# Shaping a nanobody against a bacterial toxin

The starting design was a nanobody (VHH) that laid all three of its CDR loops across the strands and neighbouring loops of its target, a cytotoxic translational repressor from a bacterial toxin-antitoxin stability system.

Target: MTARVLLDLNLPAFQDDLLALEVTQIRLILKTLRKVRALDWAAVYRDPGLKWEQIKGEPGLFTIRLSRACRALVVREGDAMRFVAVHADHDQTYGRK

Starting nanobody: QVQLAETGGGLVQPGGARTLSCAASESVEWLYKIGWYRQAPGKPRELVAEIHLDGSITYGDSLKGRFTISRDNAANTVNLQMNNLAPEDTALYYCNAHRFHGMEKQDYWGQGTQVTVSS

In silico complex, binder last:
């Protein structure tokens, strides 16, 4: 049995990133965080929606998809998924204009 | 803006030891990476040692066993203990830190501190 995922959202730079996003984007992110919290690590690595991928040139740093428009940078520290940063793609906003 | 200040450089005899210290303007435990690089005259800047956010450490290939990096969260410093120094360790030693804003990696450097190992 693989370990359950714990969420670590304590990094101030991540919090600043998250809190600068639009409320509708934050709501979608929270839905995905609920999903991740219910997974074990084996499931995180295989989840096609999360797209767990290592950042080239940064061993131990990974990107995941939190929604169609949002990606996060994370590291695994023990059983915790530690959030380093989050970014929303500008294309969704520009595309409506 | 992360400001980094190095101390502890100077002249040292071959075989000697020295500790460098890097003070940061932000908490060292929240930086994505913090550590030390060095640059000898005529050579490219090279990694000496760095501490990652999860506490893991990477050492430069040529420095195994002689140098030890540590993070002092109470003092808010990152320290490099250098032992058995040789003339080839003569260099300007820089503190370096990284953090992210979104997907952009931000890179910060100190002004450097000179370590000179005398012949």
């Amino acid at each position: 049995m693989t370990a359950r995922v714990l969420l670590d959202l304590n990094l101030p730079a991540f919090q600043d990133d998250l809190l600068a996003l639009e409320v509708t984007q934050i709501r979608l992110i929270l839905k995905t965080l609920r999903k991740v919290r219910a997974l074990d690590w084996a499931a995180v690595y295989r989840d096609p929606g999360l797209k767990w991928e290592q950042i080239k040139g940064e061993p131990g740093l990974f990107t995941i998809r939190l929604s169609r428009a949002c990606r996060a940078l994370v590291v695994r520290e023990g059983d915790a998924m530690r959030f380093v940063a989050v970014h929303a793609d500008h294309d969704q906003t520009y595309g409506r204009k | 803006q992360v400001q980094l200040a190095e101390t502890g450089g100077g002249l040292v005899q071959p075989g000697g030891a020295r500790t460098l210290s890097c003070a940061a303007s932000e908490s060292v435990e929240w930086l994505y990476k913090i550590g030390w690089y060095r640059q000898a005259p005529g050579k490219p800047r090279e990694l000496v040692a760095e501490i990652h956010l999860d506490g893991s450490i990477t050492y430069g290939d040529s420095l195994k066993g002689r140098f030890t990096i540590s993070r002092d969260n109470a003092a808010n410093t990152v320290n490099l203990q250098m032992n058995n120094l040789a003339p080839e360790d003569t260099a300007l030693y820089y503190c370096n830190a990284h953090r992210f804003h979104g997907m952009e990696k931000q890179d910060y450097w100190g002004q450097g501190t000179q370590v000179t190992v005398s012949s």

Numbering runs sequentially along each chain, without an antibody scheme. All structures and effects on binding here were computed from a model's assessment of the interface, not measured.

In CDR1, Trp30 rested on target Asn10, Leu11 and Pro12, and Tyr32 on target Glu58 and Leu61. In CDR2, Leu53 met target Leu11 and Arg82, and Asp54 met target Glu77. CDR3 placed Phe100 and Met103 on the strands around target Leu73. The nanobody's Lys33 and Lys105 both formed salt bridges with target Glu58.

## Across the three loops

In round 1, the model predicted that Leu53→Val with Gly102→Leu might render the nanobody a less potent binder. Val53 kept target Leu11, reached Val75 and exchanged packing on Arg82 for a backbone hydrogen bond. Leu102 retained glycine's backbone bond to target Asp17 and added packing. These contacts did not explain the decline, and the start remained the working design.

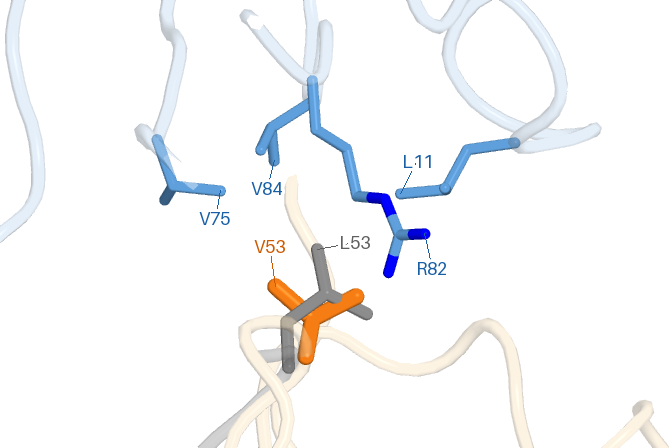
Leu53→Val near target Leu11, Val75 and Arg82, with the old side chain gray, the new one orange and target residues blue. Dashes in these pictures mark polar contacts in a single prediction; only those that persist from model to model count as bonds in the text.

Given Tyr32→Phe and Gly55→Ser in round 2, the model expected improved binding. Without the hydroxyl, Phe32 lost its contacts with target Glu58, including a hydrogen bond, but stayed on the nonpolar Leu61. Ser55 hydrogen-bonded to target Glu77, where glycine had made no lasting contact. A small donor beside a carboxylate plausibly helped, though the two effects could not be separated. Both changes entered the working design.

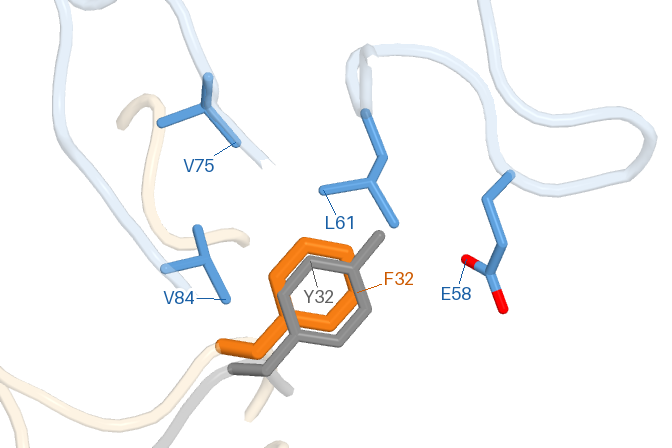
Tyr32→Phe beside target Glu58, Leu61 and Val75.

In round 3, the Asp54→Ser, Met103→Phe form was predicted to grip more tightly. Methionine had touched target Arg71, Leu73 and His87; the broad phenyl ring also covered Ala72, Ala85 and Val86. Ser54 gave up packing on target Val75 but removed a negative charge near Glu77. Either could have helped. The nanobody's Phe32 now reached target Val75, and its His52 lay on target Gly60 and hydrogen-bonded to the Pro59 backbone, while Gly102 lost its bond to target Asp17. Both changes were carried forward.

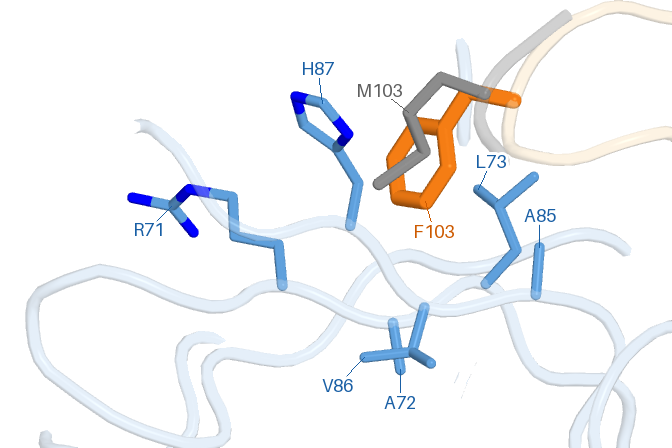
Met103→Phe against target Arg71 to Leu73 and Ala85 to His87.

## The target's strands

Round 4 brought Leu53→Ile and Ser55→Leu, and computed binding went down. Ile53 gained target Leu11 but lost the backbone bond to Arg82 that Leu53 made in the working design. Leu55, lacking a hydroxyl, could not bond to target Glu77 and only grazed it. The pair was dropped.

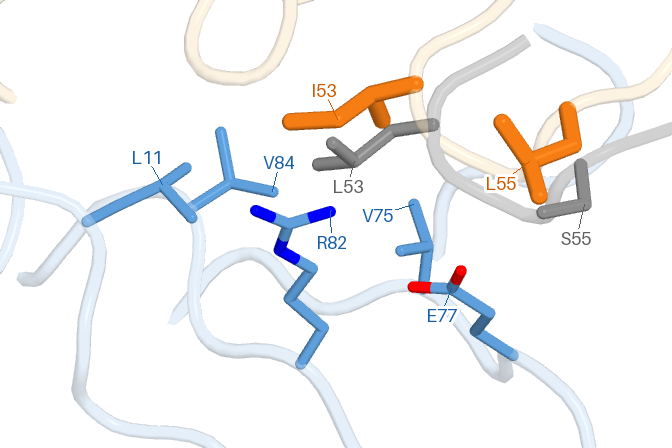
Leu53→Ile and Ser55→Leu near target Val75, Glu77 and Arg82.

Grafting Leu53→Arg and Phe103→Arg onto the working design in round 5 greatly loosened its predicted grip. No reliable pose emerged, so new contacts could not be read. The original side chains had packed by target Arg82 and Arg71, respectively, making charge repulsion and lost nonpolar packing plausible causes.

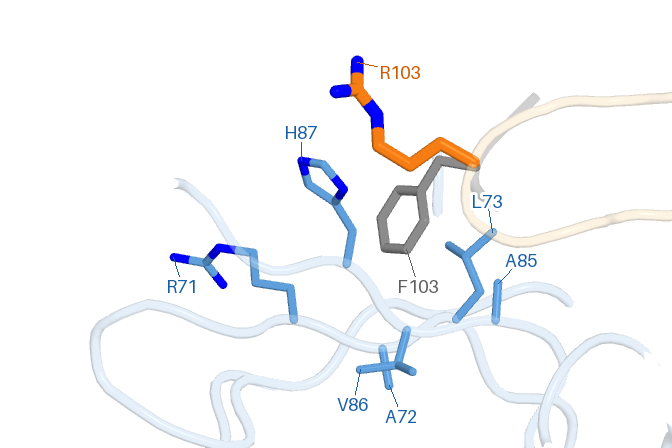
Phe103→Arg laid onto the earlier design's pose, near target Arg71, Leu73 and His87.

The predicted effect of Phe32→Pro and Phe103→Tyr in round 6 was much weaker binding. Proline, compact and restrictive to the backbone, left target Leu61 and Val75. Tyr103 held target Arg71 and Leu73 and reached Thr63, but lost Ala72 and Ala85 to His87. The nanobody's Lys33 also lost its salt bridge.

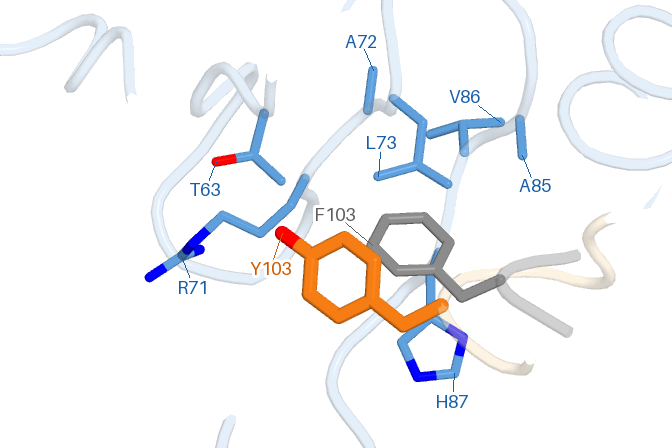
Phe103→Tyr among target Thr63, Arg71, Leu73 and His87.

## Around the Glu58 loop and the adjoining strands

Round 7's His52→Tyr and Ser54→Phe, the model predicted, might make the binder less potent. Tyr52 lost histidine's hydrogen bond to the target Pro59 backbone, and Phe54 took over its packing on Gly60 and Val75. The replacement packing apparently did not compensate, and the salt bridge from the nanobody's Lys33 disappeared too.

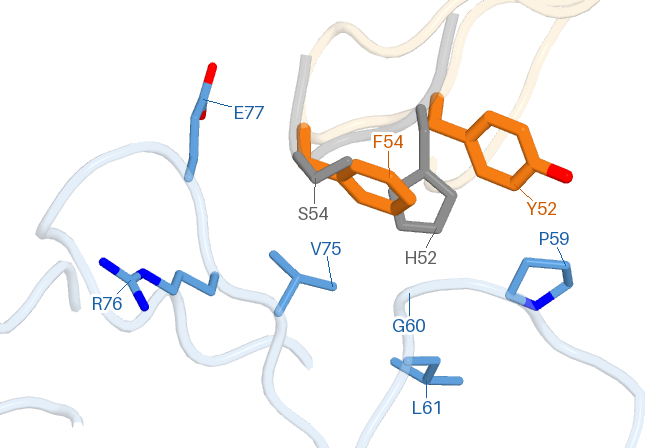
Ser54→Phe and His52→Tyr near target Pro59, Gly60 and Val75.

With His52→Phe and Phe100→Tyr in round 8, expected binding was greatly diminished. Phe52 had no polar group to offer the target Pro59 backbone and merely brushed the loop. Tyr100 kept phenylalanine's partners, target Leu61, Leu73 and Val84, although its hydroxyl may have been costly in such nonpolar surroundings.

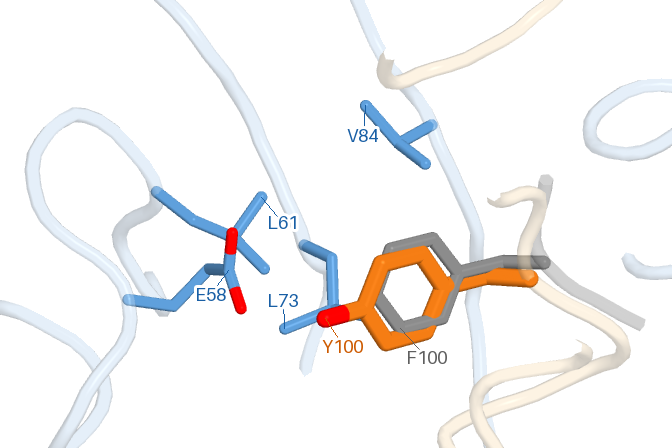
Phe100→Tyr over target Leu61, Leu73 and Val84.

The Phe32→Leu, Phe103→Ala form in round 9 was computed to grip far less tightly. Leu32 kept target Leu61 but traded Val75 for Val84. Alanine's methyl group retained only target His87 from the surface that Phe103 had covered, a probable source of the loss.

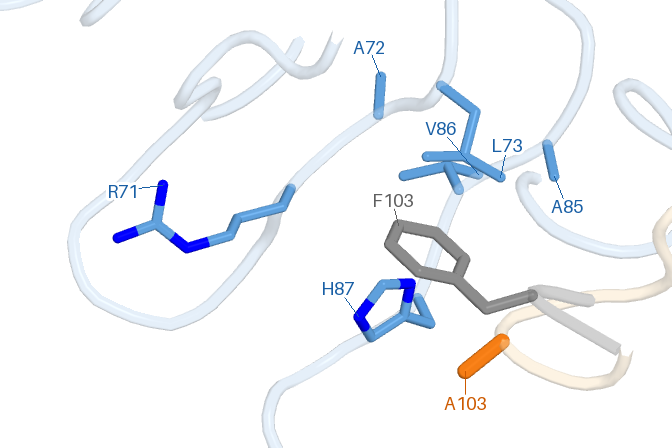
Phe103→Ala facing target Arg71, Leu73 and His87.

For Leu53→Ile with Phe100→Tyr in round 10, predicted binding fell sharply. Ile53 preserved leucine's contacts and added target Leu11, while Tyr100 again kept its partners. Elsewhere, the nanobody's His52 lost target Pro59 and Gly60, and Phe32 lost target Val75. Contacts at the changed positions offered little explanation.

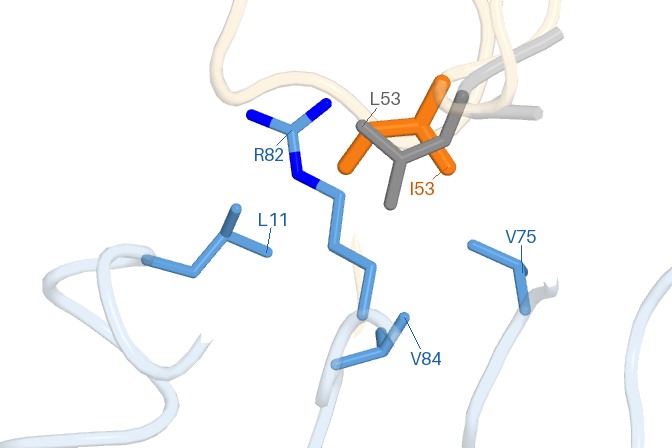
Leu53→Ile between target Leu11, Val75 and Arg82.

Introducing Phe32→Asn and Leu53→Gln in round 11 markedly loosened the modelled grip. Asn32 abandoned target Leu61 and Val75. Gln53 still lay on target Val75 and Arg82, but without the backbone bond. Polar amides probably suited this greasy surface poorly.

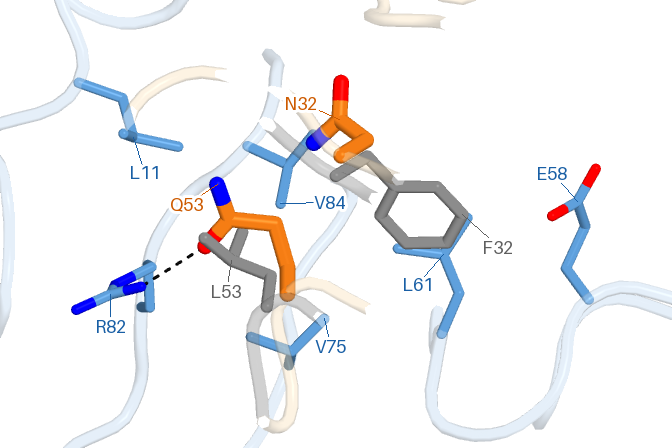
Leu53→Gln and Phe32→Asn near target Leu61, Val75 and Arg82.

Round 12 paired Phe32→Met with Ser54→Lys, and the predicted result was much weaker binding. Like leucine before it, Met32 touched target Leu61 and Val84 but missed Val75, suggesting that hydrophobicity alone could not replace the ring's shape. Lys54 lay closer against target Glu77 than serine had, yet formed no salt bridge.

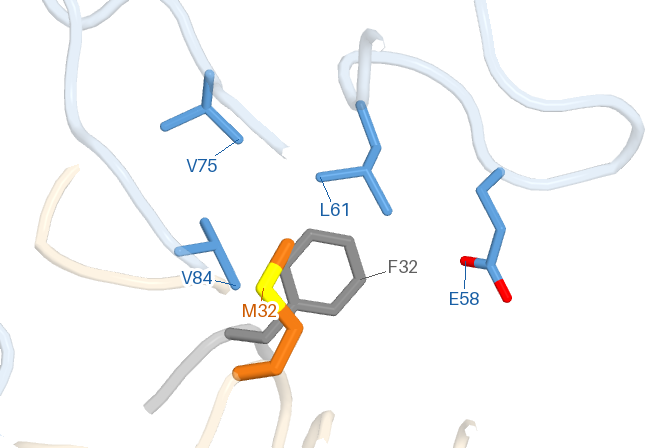
Phe32→Met near target Leu61, Val75 and Val84.

## The acidic residues and their neighbours

In round 13, the model predicted that Phe100→Arg and Gly102→Asn might leave the binder far less potent. Arg100 gained a salt bridge to target Glu58 and kept Leu73 and Val84, but lost Leu61. Asn102 restored the backbone bond to target Asp17. The added polar contacts seemingly could not repay the loss of a ring from a hydrophobic patch.

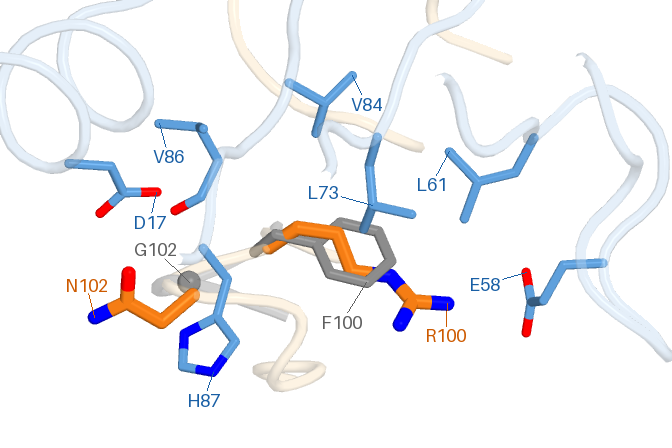
Phe100→Arg and Gly102→Asn near target Asp17, Glu58, Leu61 and Leu73.

Given His52→Tyr and Ser55→Ala in round 14, the model expected diminished binding. Tyr52 again failed to bond to the target Pro59 backbone, and lost Gly60 and Val75. Ala55 still touched target Glu77 but lacked the hydroxyl to bond with it.

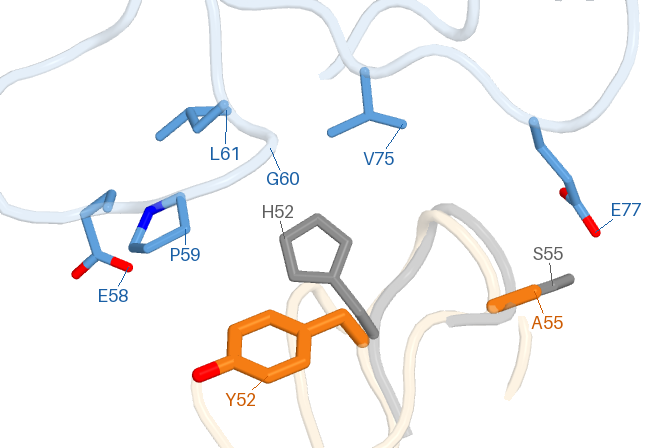
His52→Tyr and Ser55→Ala near target Pro59, Gly60 and Glu77.

Round 15's Ser55→Gly, Lys105→Val form was predicted to hold the target much less tightly. Neither new residue kept a stable contact. The hydrogen bond to target Glu77 and a salt bridge to target Glu58 vanished together, suggesting that at least one mattered.

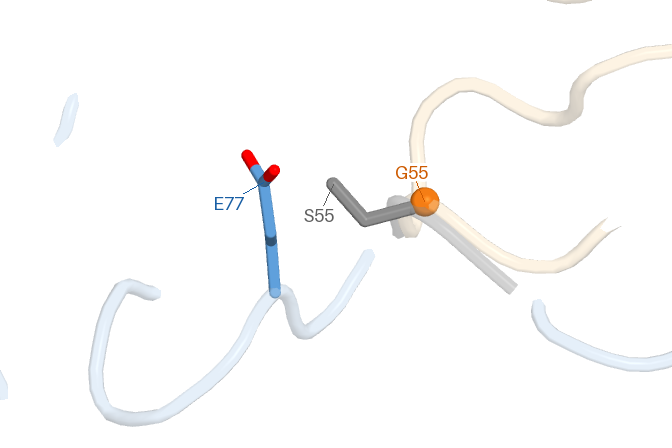
Ser55→Gly beside target Glu77.

With Ser54→Lys and Phe103→Tyr in round 16, computed binding dropped steeply. Lys54, like serine, only skimmed target Glu77. Tyr103 kept just target His87. As in round 6, tyrosine failed to reproduce phenylalanine's coverage, perhaps because its hydroxyl did not fit.

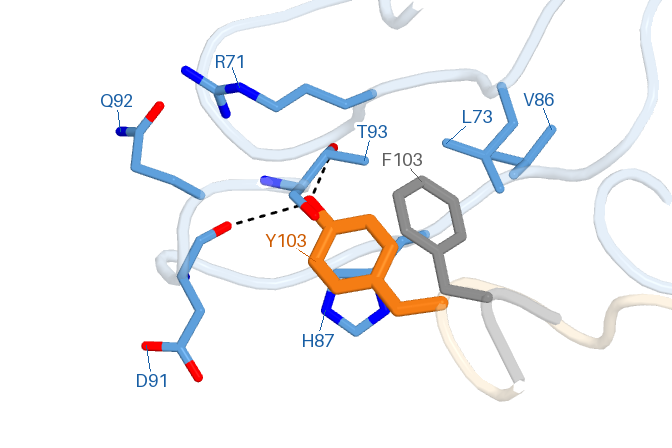
Phe103→Tyr near target Arg71, Leu73, Val86 and His87.

Grafting on His52→Arg and Lys105→Ala in round 17 substantially loosened the predicted grip. Arg52 kept the bond to the target Pro59 backbone and gained a salt bridge to Glu58, but no longer packed on Gly60 or Val75. Ala105 lost lysine's bridge to target Glu58. Supplying that charge from another position apparently did not make up for the losses.

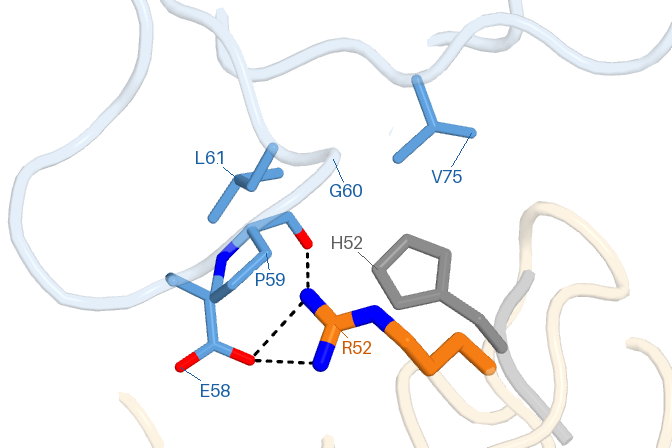
His52→Arg beside target Glu58, Pro59 and Gly60.

The expected effect of Phe32→Ile and Phe100→Tyr in round 18 was far weaker binding. Branched Ile32 exchanged target Leu61 and Val75 for Val84, and the nanobody's His52 lost its hold on the target. Tyr100 kept its partners once more. Every pair containing it had fared much worse, which cast suspicion on the hydroxyl without isolating it.

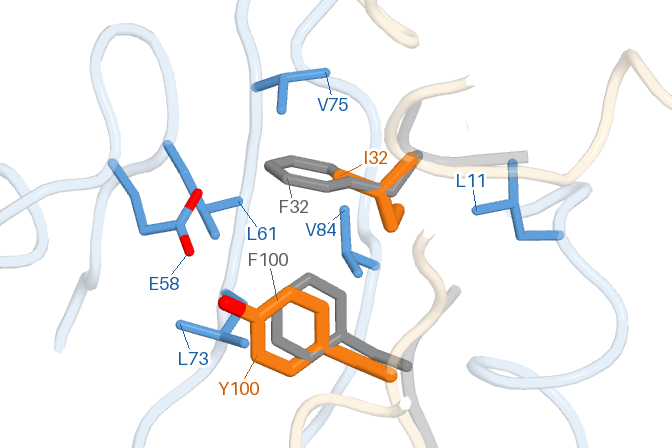
Phe100→Tyr and Phe32→Ile near target Leu61, Leu73, Val75 and Val84.

## What the target asked of a binder

The best design overall emerged from round 3 and carried Tyr32→Phe, Asp54→Ser, Gly55→Ser and Met103→Phe. It was predicted to bind far better than the start, with a confidently modelled interface.

Final nanobody: QVQLAETGGGLVQPGGARTLSCAASESVEWLFKIGWYRQAPGKPRELVAEIHLSSSITYGDSLKGRFTISRDNAANTVNLQMNNLAPEDTALYYCNAHRFHGFEKQDYWGQGTQVTVSS

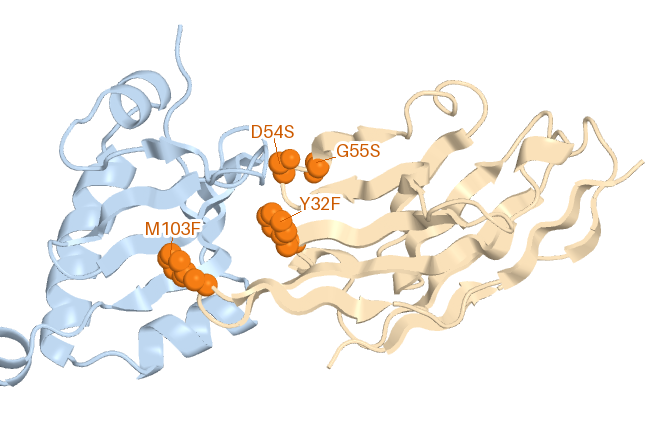
The whole final complex, with the target pale blue, the binder pale orange and side chains that differ from the start as orange spheres.

Because changes came in pairs, the preferences at individual positions remained inferences. The predictions favored a nonpolar centre: Phe32 on target Leu61 and Val75, Phe100 on target Leu61, Leu73 and Val84, and Phe103 across target Arg71 to Leu73 and Ala85 to His87. Leu53 packed on target Val75 and Arg82, and the unvaried Trp30 on target Leu11 and Pro12.

Around that centre, they favored His52 to both bond and pack against the target's Pro59 and Gly60, a small serine at 54, Ser55 as a donor to target Glu77, and Lys105 alongside the unvaried Lys33 to pair with target Glu58. They disfavored designs that replaced the central phenylalanines with tyrosine, aliphatic or polar residues, enlarged positions 52 or 54, replaced Leu53, or removed the hydroxyl at 55 or the charge at 105.